Antibody replacements against Modifier of suppressor tRNAs

The target is the protein Modifier of suppressor tRNAs, possibly a single domain of it. Its site combines largely nonpolar strand residues with neighboring loops and several lysines. All structures and binding outcomes here come from computation rather than measurement.

Target sequence: MYDVKRVIEICEEAYEKVEVVDMGNYTKIKTFYTKVCFFDEPCEMVCEYIVGVMESGIVVTRFKDKRMMVFKTIEEFSYWVGA

Starting antibody Fv: VH: EVQLQQSGAELVRAGSSVKMSCKASGYTFTDASMNWVKQRPGQGLEWIGYIFPFNDNIKYNEKFKGKTTLTVDKSSSTAYMQLRSLTSEDSAVYFCARLNLPTFIYGFDYWGQGTTLTVSS VL: DIQMTQTTSSLSASLGDRVTISCRASQDIEDWLNWYQQKPDGTVKLLIYYSTDLQSGVPSRFSGSGSGTDYSLTISNLEQEDIATYFCQQSDDVHRTFGGGTKLEIK

Predicted starting complex, target first:
Amino acid sequence: MYDVKRVIEICEEAYEKVEVVDMGNYTKIKTFYTKVCFFDEPCEMVCEYIVGVMESGIVVTRFKDKRMMVFKTIEEFSYWVGA
Amino acid sequence: EVQLQQSGAELVRAGSSVKMSCKASGYTFTDASMNWVKQRPGQGLEWIGYIFPFNDNIKYNEKFKGKTTLTVDKSSSTAYMQLRSLTSEDSAVYFCARLNLPTFIYGFDYWGQGTTLTVSS
Amino acid sequence: DIQMTQTTSSLSASLGDRVTISCRASQDIEDWLNWYQQKPDGTVKLLIYYSTDLQSGVPSRFSGSGSGTDYSLTISNLEQEDIATYFCQQSDDVHRTFGGGTKLEIK
Repeated sequence: MYDVKRVIEICEEAYEKVEVVDMGNYTKIKTFYTKVCFFDEPCEMVCEYIVGVMESGIVVTRFKDKRMMVFKTIEEFSYWVGA
Repeated sequence: EVQLQQSGAELVRAGSSVKMSCKASGYTFTDASMNWVKQRPGQGLEWIGYIFPFNDNIKYNEKFKGKTTLTVDKSSSTAYMQLRSLTSEDSAVYFCARLNLPTFIYGFDYWGQGTTLTVSS
Repeated sequence: DIQMTQTTSSLSASLGDRVTISCRASQDIEDWLNWYQQKPDGTVKLLIYYSTDLQSGVPSRFSGSGSGTDYSLTISNLEQEDIATYFCQQSDDVHRTFGGGTKLEIK
């Protein structure tokens, strides 16, 4: 079973700062870092994510982007964050 | 088609307990939290709490702690709310409402029809 | 708790009118504001989420606006079926709170 606490810990290790709001079945995560590119897009200052843990896996949506990413394991999520 | 079917109206005595149900269909039950909302006659809406069937995570509005117990039966896709030590202040319509993560809405997009509770002295 | 205030408890308007219902939060809720419609028979449906986004199946005469602490729901070209009570609700915090509601009646 996936633990939202572990998802948050991975984000805290990868970014300079995160702000977290637990909403129950999803978590709002703001990530902050300097002009180092974040995965597929330049991260200018702040990126906002919606993260949920469900039977299908770890579901991540960048806020206002209607594309959902699903990670089957915490290791896949960790790799995605570090990339 | 998403549907939330609530159990029928209840007439109960003060001091007793009641357990009402909300049967969900048309979506993956474990992908959404089930929220409960109280409405007294002619009054506004008050959030009671949620239960997230995926991991049984529960949160109550502090005002309803001690009064309320939320449970789910995953095999029947049914959420339950039990109210104890009933008083006339508990007479209200009670709604279940889902908050579904995959829809990207982050609001209560579907509501049950409501269960009317009348507490007699 | 984040308090939500709808200062107007009831409105009367004519068919075809444009009405605006206001909602104020006790703190900045970063556009995490939903609008619900409760028909006279008691049924509740979501109209608008995230301040401005229209729920599927809701007529385009409904629109949301606002930011920070002040939000509005606008109904243009009022129709008979719009007789209802309208509630705002914040989802900035896990403890969701609702405004007191605004009852809309047609003259």

Numbering runs sequentially along each chain. Antibody residues are marked HC (heavy chain) or LC (light chain), and unmarked residues belong to the target. Each variant is compared with the parent, the best design so far.

The first variant is HC F52Y, in CDR-H2, where the phenylalanine rests against N25. It is expected to be a stronger binder and becomes the parent. Tyrosine keeps that contact and adds a hydrogen bond to the V53 backbone, so the gain probably comes from anchoring an already well-placed ring through its hydroxyl.

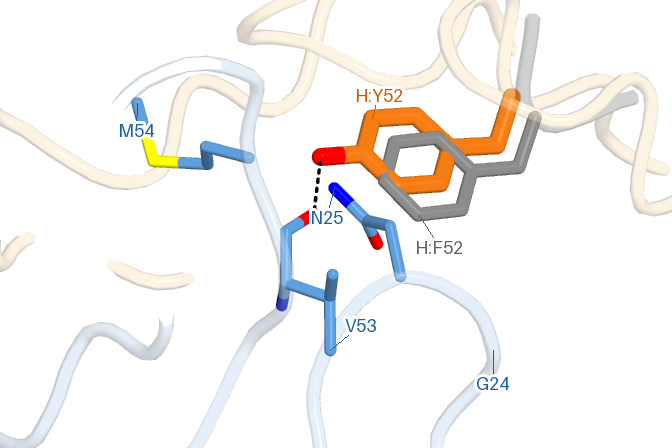
HC F52Y near G24, N25, V53 and M54, with the old side chain gray, the new one orange and target residues blue. In every panel, a dashed line is a polar contact in that particular model; the description keeps to bonds found in a majority of the models.

HC A32L + LC Y50W + LC D92G alters an alanine that grazes N25, a tyrosine against F63 and K64, and an aspartate bound to K28 by a salt bridge and a backbone hydrogen bond. The variant scores far below the parent. Its pose is too uncertain to interpret, so added bulk and the lost charge remain only possible causes.

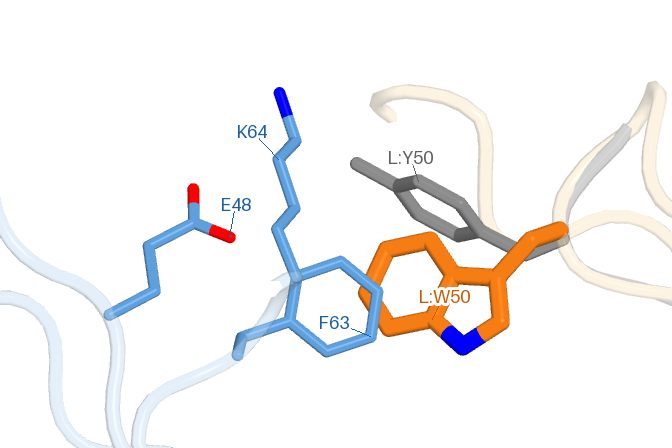
LC Y50W, superimposed on the parent's pose, with E48, F63 and K64.

In HC F54Y + HC N57K + HC Y106F, the original residues respectively cover V53, M54 and E55, skim G24, and lie against Y26 and I50. Together the replacements are predicted to be harmless but no help, and the parent stays. HC Y54 adds M1 and a hydrogen bond to the Y2 backbone, HC K57 forms a salt bridge with D22, and HC F106 adds F63. The contacts do not explain why nothing is gained.

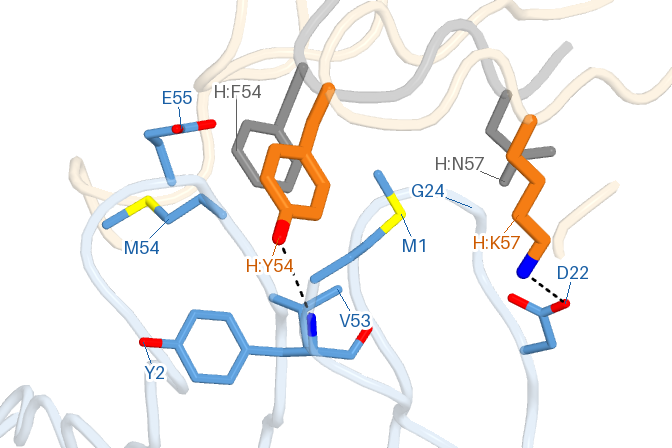
HC F54Y and HC N57K with M1, Y2, D22, G24, V53, M54 and E55.

Next comes HC S33Y + HC F104Y + LC Y49L. The serine hydrogen-bonds to N25, the phenylalanine meets T61, K66, R67 and M68, and the framework tyrosine only brushes K66. This combination ranks much lower, with no reliable placement on the target. A ring may not fit where the small serine sits, though the other replacements could equally be responsible.

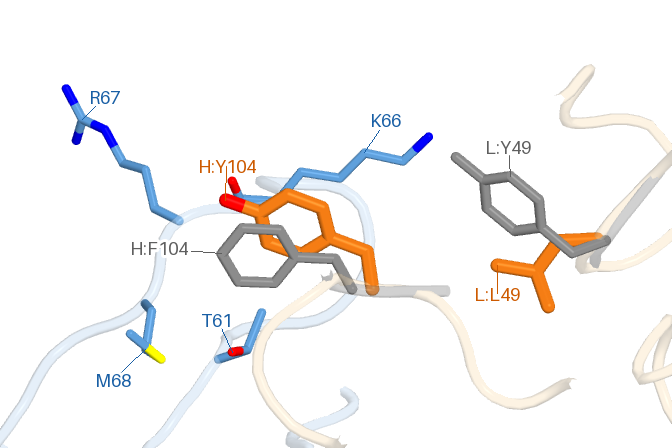
HC F104Y and LC Y49L, overlaid on the parent's pose, with T61, K66, R67 and M68.

HC L99F + HC L101F + LC S91K changes two CDR-H3 leucines that touch Y26, the first also bonding through backbone to N25 and the second reaching M54. The serine has a backbone hydrogen bond with K28. The set is predicted to be very harmful, and no dependable pose emerges. Crowding around Y26 or repulsion between the new lysine and K28 could account for this.

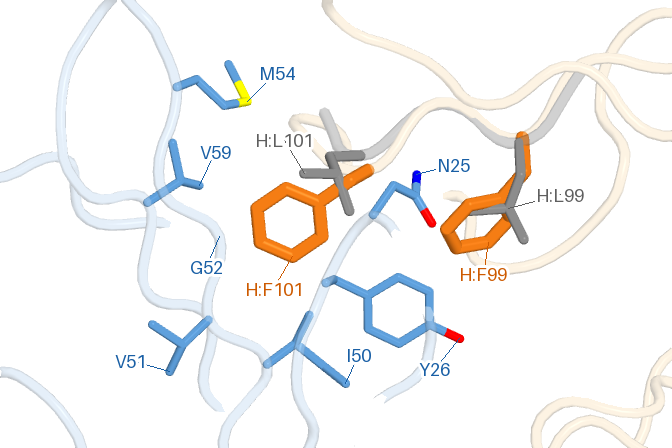
HC L101F and HC L99F with N25, Y26, I50, V51, G52, M54 and V59.

HC Y106I replaces the CDR-H3 ring that lies against Y26 and I50. The result is expected to be a weaker binder. Isoleucine retains Y26 but loses I50, and HC L101 also leaves Y26. Since phenylalanine was tolerated here within a combination, the ring's reach probably matters more than its hydroxyl.

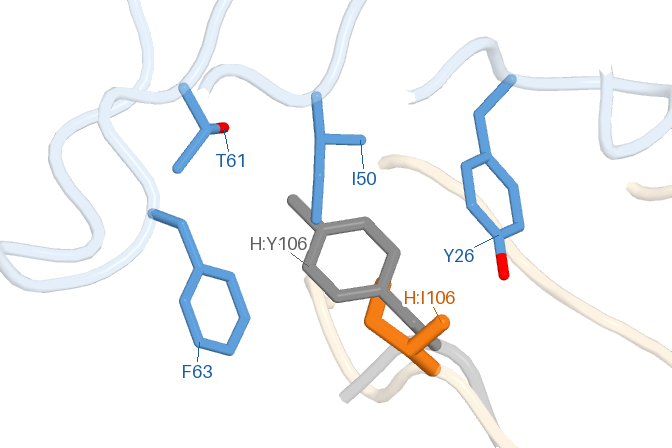
HC Y106I with Y26, I50, T61 and F63.

HC A32Y enlarges the CDR-H1 alanine that has only glancing contact with N25. It scores far below the parent. Tyrosine makes no more contact than alanine did, so the interface offers no explanation. A large side chain may disturb the antibody's own loop, which would also fit the earlier combination with leucine here.

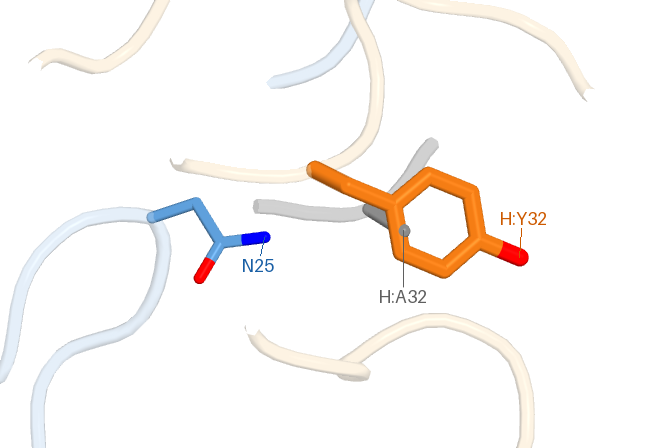
HC A32Y beside N25.

HC F54Y + LC D92Y + LC V94A involves the ring over V53, M54 and E55, the aspartate paired with K28, and a CDR-L3 valine against M23. The variant ranks higher, and all three replacements carry forward. HC Y54 again reaches M1 and the Y2 backbone. LC Y92 gives up the salt bridge but keeps the backbone bond with K28, while LC A94 only skims V21, D22 and M23.

Elsewhere, HC D31 gains a backbone hydrogen bond with N25, and HC Y50 gains M23 and a bond to the G24 backbone. Closer seating on this target loop may explain the improvement, although no single replacement can be credited.

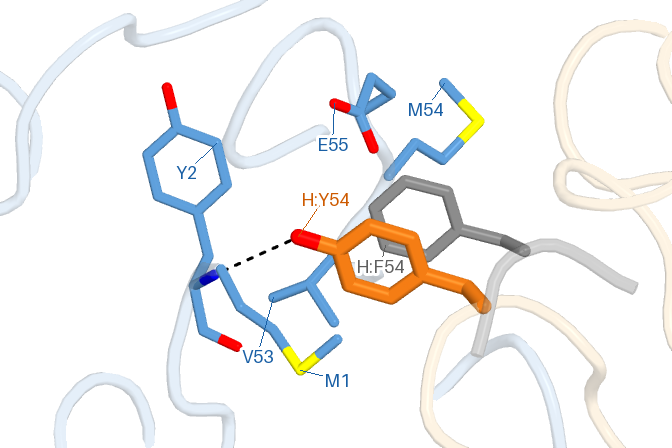
HC F54Y with M1, Y2, V53, M54 and E55.

HC Y50H swaps the CDR-H2 tyrosine that now covers M23 and G24 and bonds to the G24 backbone. It is predicted to be harmful. Histidine makes only faint contact with this loop, HC D31 loses its bond with N25, and HC Y54 leaves M1 and Y2. The smaller, more polar ring seems to support the loop poorly, despite a new salt bridge between HC K59 and D22.

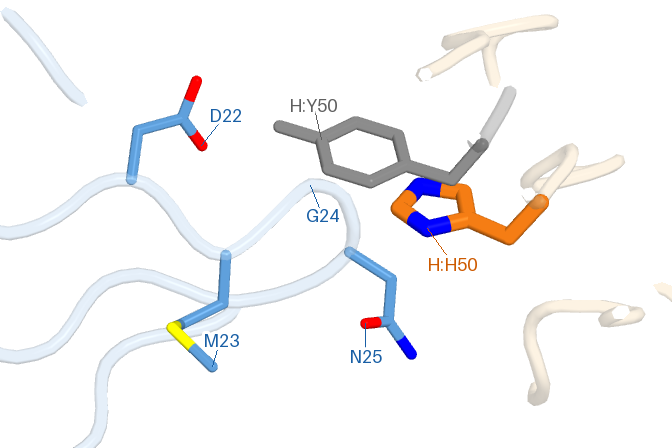
HC Y50H with D22, M23, G24 and N25.

In HC L101F + LC Y50E + LC S91E, the leucine currently touches G52, M54 and V59, the tyrosine meets F63 and K64, and the serine has its backbone bond with K28. This variant is expected to be a stronger binder and takes over as parent. HC F101 spreads across Y26, I50, V51, G52, M54 and V59. LC E50 keeps F63 and forms a salt bridge with K66, which loses a hydrogen bond from LC Y49. LC E91 adds M23 and a hydrogen bond to Y26, and LC D31 now pairs with K64.

Fuller coverage of the nonpolar strands and acids suited to a lysine-rich surface probably share the credit. The earlier loss involving HC L101F may therefore reflect its partners or its different parent.

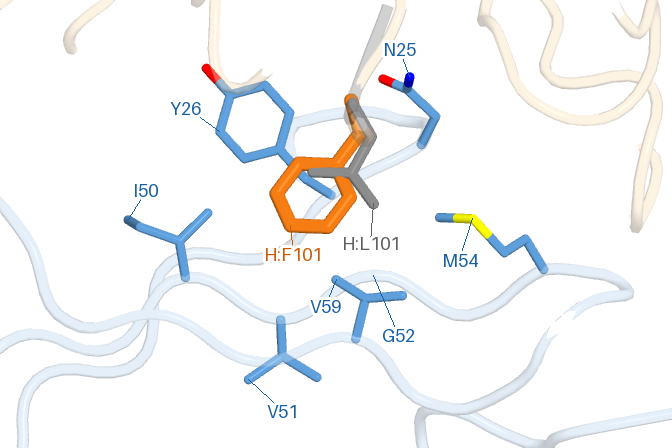
HC L101F with N25, Y26, I50, V51, G52, M54 and V59.

HC Y52N removes the ring that lies along G24 and N25 and bonds to the V53 backbone. The variant ranks lower. Asparagine keeps N25 and bonds to the G24 backbone instead, while HC Y54 loses Y2, M54 and E55. Tyrosine's length apparently lets it link both target segments and steady its neighbor.

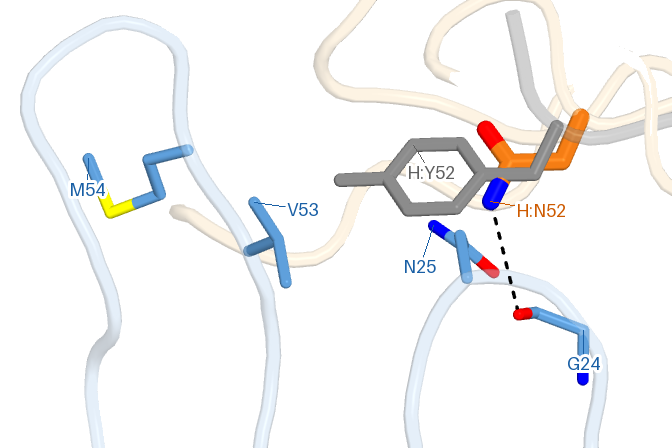
HC Y52N with G24, N25, V53 and M54.

HC Y52D + HC Y54K + LC W32E replaces that same tyrosine, its neighbor spanning M1, Y2 and V53 to E55, and the CDR-L1 tryptophan against Y26, K28, I50 and F63. A much weaker binder is expected. HC D52 retains only N25, and HC K54 only bonds to the V53 backbone. LC E32 keeps F63 and pairs with K28 but sits near the like-charged E48. The new polar contacts probably cannot repay so much lost aromatic surface.

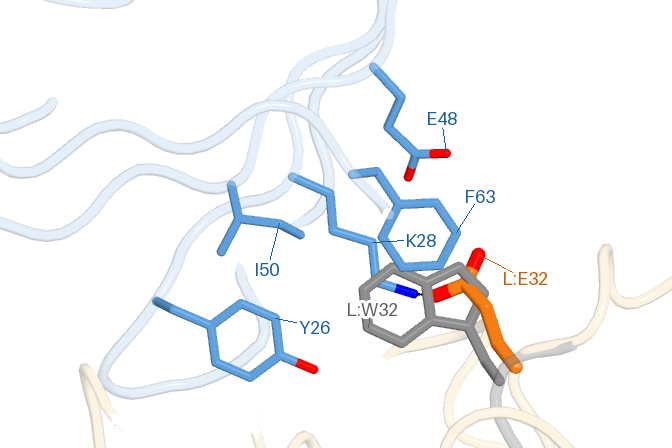
LC W32E with Y26, K28, E48, I50 and F63.

With HC S33D, an acid replaces the CDR-H1 serine that touches and hydrogen-bonds to N25. It scores below the parent. Aspartate bonds to the N25 backbone instead, and HC N57 loses its bond to the G24 backbone. Taken with the earlier tyrosine combination, this suggests a snug spot that suits a small, neutral side chain.

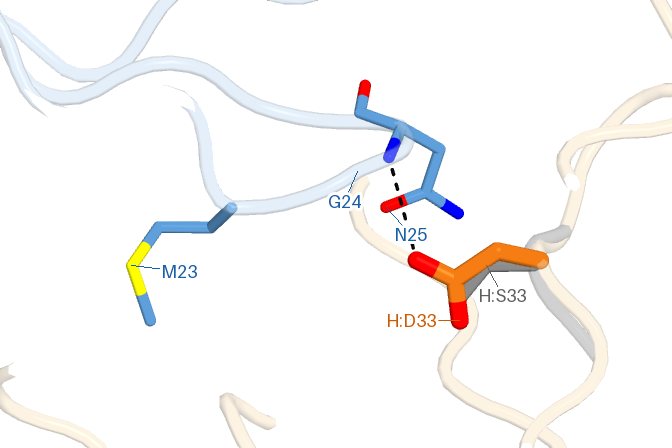
HC S33D with M23, G24 and N25.

HC Y54F + LC E91S + LC R96M takes away the hydroxyl bonded to Y2, the glutamate that meets M23, Y26 and K28, and an arginine bonded to the M23 backbone. The combination is predicted to be very harmful. HC F54 loses Y2 and V53, LC S91 keeps only K28, and LC M96 touches M23 without a hydrogen bond. The salt bridge from LC E50 to K66 also disappears. Losing these polar anchors together is the likely cause, despite new hydrogen bonds elsewhere.

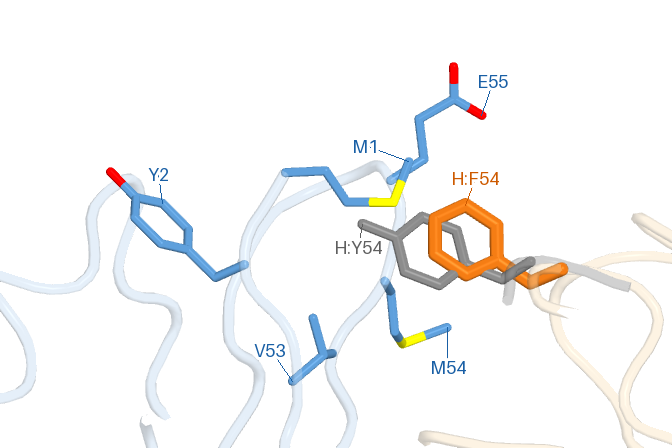
HC Y54F with M1, Y2, V53, M54 and E55.

HC Y50I changes the tyrosine that covers M23 and bonds to the G24 backbone. It ranks level with the parent, which is retained. Isoleucine touches only G24, and HC K59 pairs with D22. Histidine also allowed that salt bridge yet fared worse, so nonpolar contact with G24 may be what counts, with the hydroxyl dispensable.

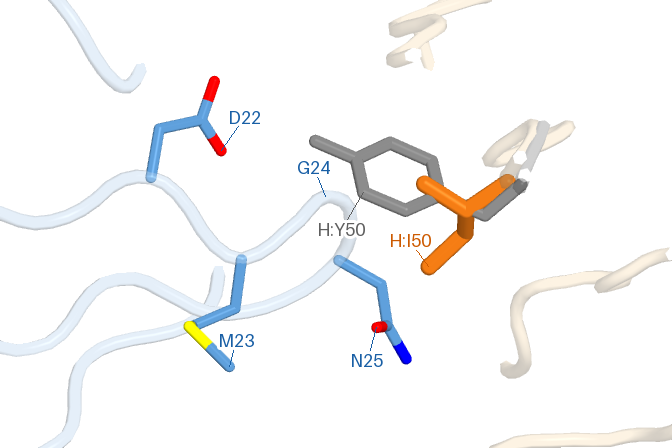
HC Y50I with D22, M23, G24 and N25.

HC Y54F + HC F101E + LC W32K alters the tyrosine reaching M1 and Y2, the phenylalanine spread over the nonpolar strands, and the tryptophan against Y26, K28, I50 and F63. It ranks far lower. HC F54 loses M1 and Y2, and HC E101 merely grazes N25. LC K32 pairs with E48 but lies close to the like-charged K28. Uncovering the nonpolar center probably costs much, and either charge at LC 32 meets an opposing force from K28 or E48.

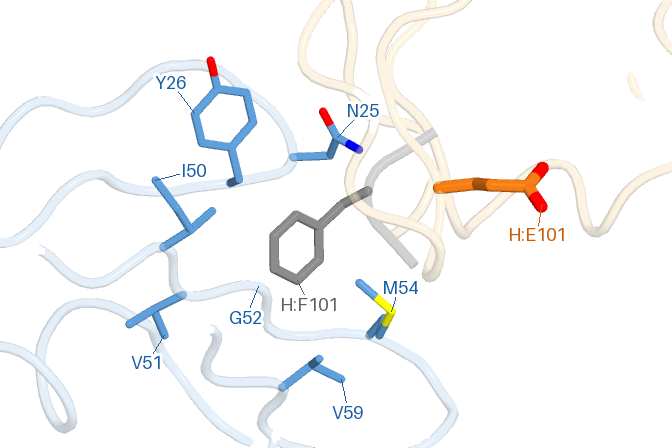
HC F101E with N25, Y26, I50, V51, G52, M54 and V59.

LC D31E lengthens the CDR-L1 acid paired with K64. It is predicted to be harmless, with no gain, and is not adopted. Glutamate keeps the salt bridge, presumably because the flexible lysine accommodates either length.

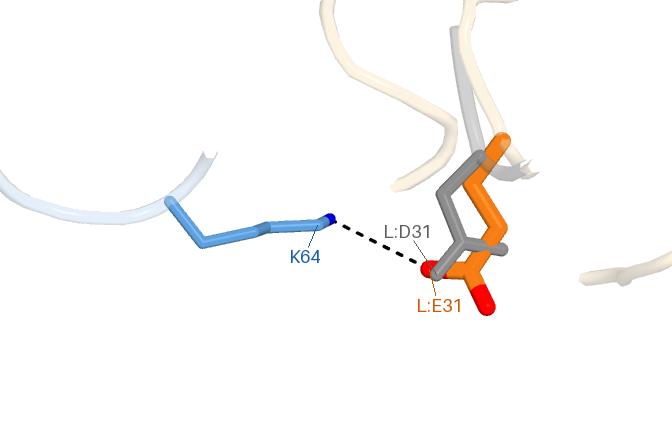
LC D31E with K64.

The best design overall carries HC F52Y + HC F54Y + HC L101F + LC Y50E + LC S91E + LC D92Y + LC V94A. It has a confidently modeled interface and is expected to be a much stronger binder than the starting antibody.

Final sequence: VH: EVQLQQSGAELVRAGSSVKMSCKASGYTFTDASMNWVKQRPGQGLEWIGYIYPYNDNIKYNEKFKGKTTLTVDKSSSTAYMQLRSLTSEDSAVYFCARLNFPTFIYGFDYWGQGTTLTVSS VL: DIQMTQTTSSLSASLGDRVTISCRASQDIEDWLNWYQQKPDGTVKLLIYESTDLQSGVPSRFSGSGSGTDYSLTISNLEQEDIATYFCQQEYDAHRTFGGGTKLEIK

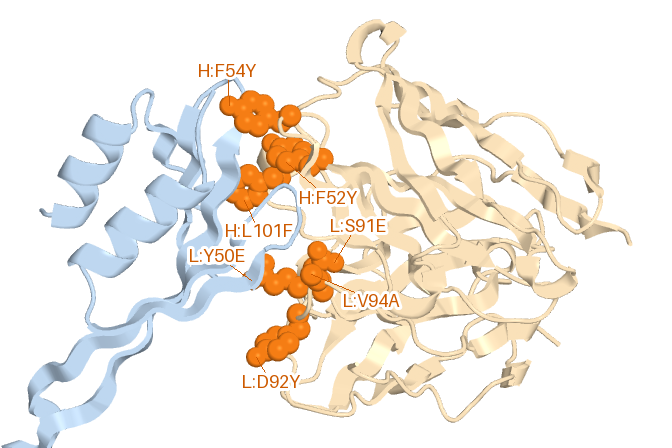
The final complex, with the target pale blue, the antibody pale orange and side chains that differ from the start as orange spheres.

The predictions favor aromatic coverage of the center around Y26 and I50, supplied by HC F101, HC Y106 and LC W32, with HC F104 covering T61 and M68. In CDR-H2 they favor tyrosine at HC 52, where the hydroxyl reaches the V53 backbone, and less certainly at HC 54, where it reaches Y2. HC 50 accepts tyrosine or isoleucine against G24.

Around the rim, the favored design sets acids against lysines: LC E30 with K30, either acid at LC 31 with K64, and LC E50 and LC D53 with K66. LC E91 and LC R96 supply hydrogen bonds to Y26 and the M23 backbone, though their support comes only from combined replacements.

The predictions argue against bulk at HC 32, an acid at HC 33, histidine at HC 50, and shorter side chains in place of the rings at HC 52 and HC 106. Combinations that put charges at HC 101 or LC 32 also fare badly, so charge appears best kept at the rim and the center left aromatic.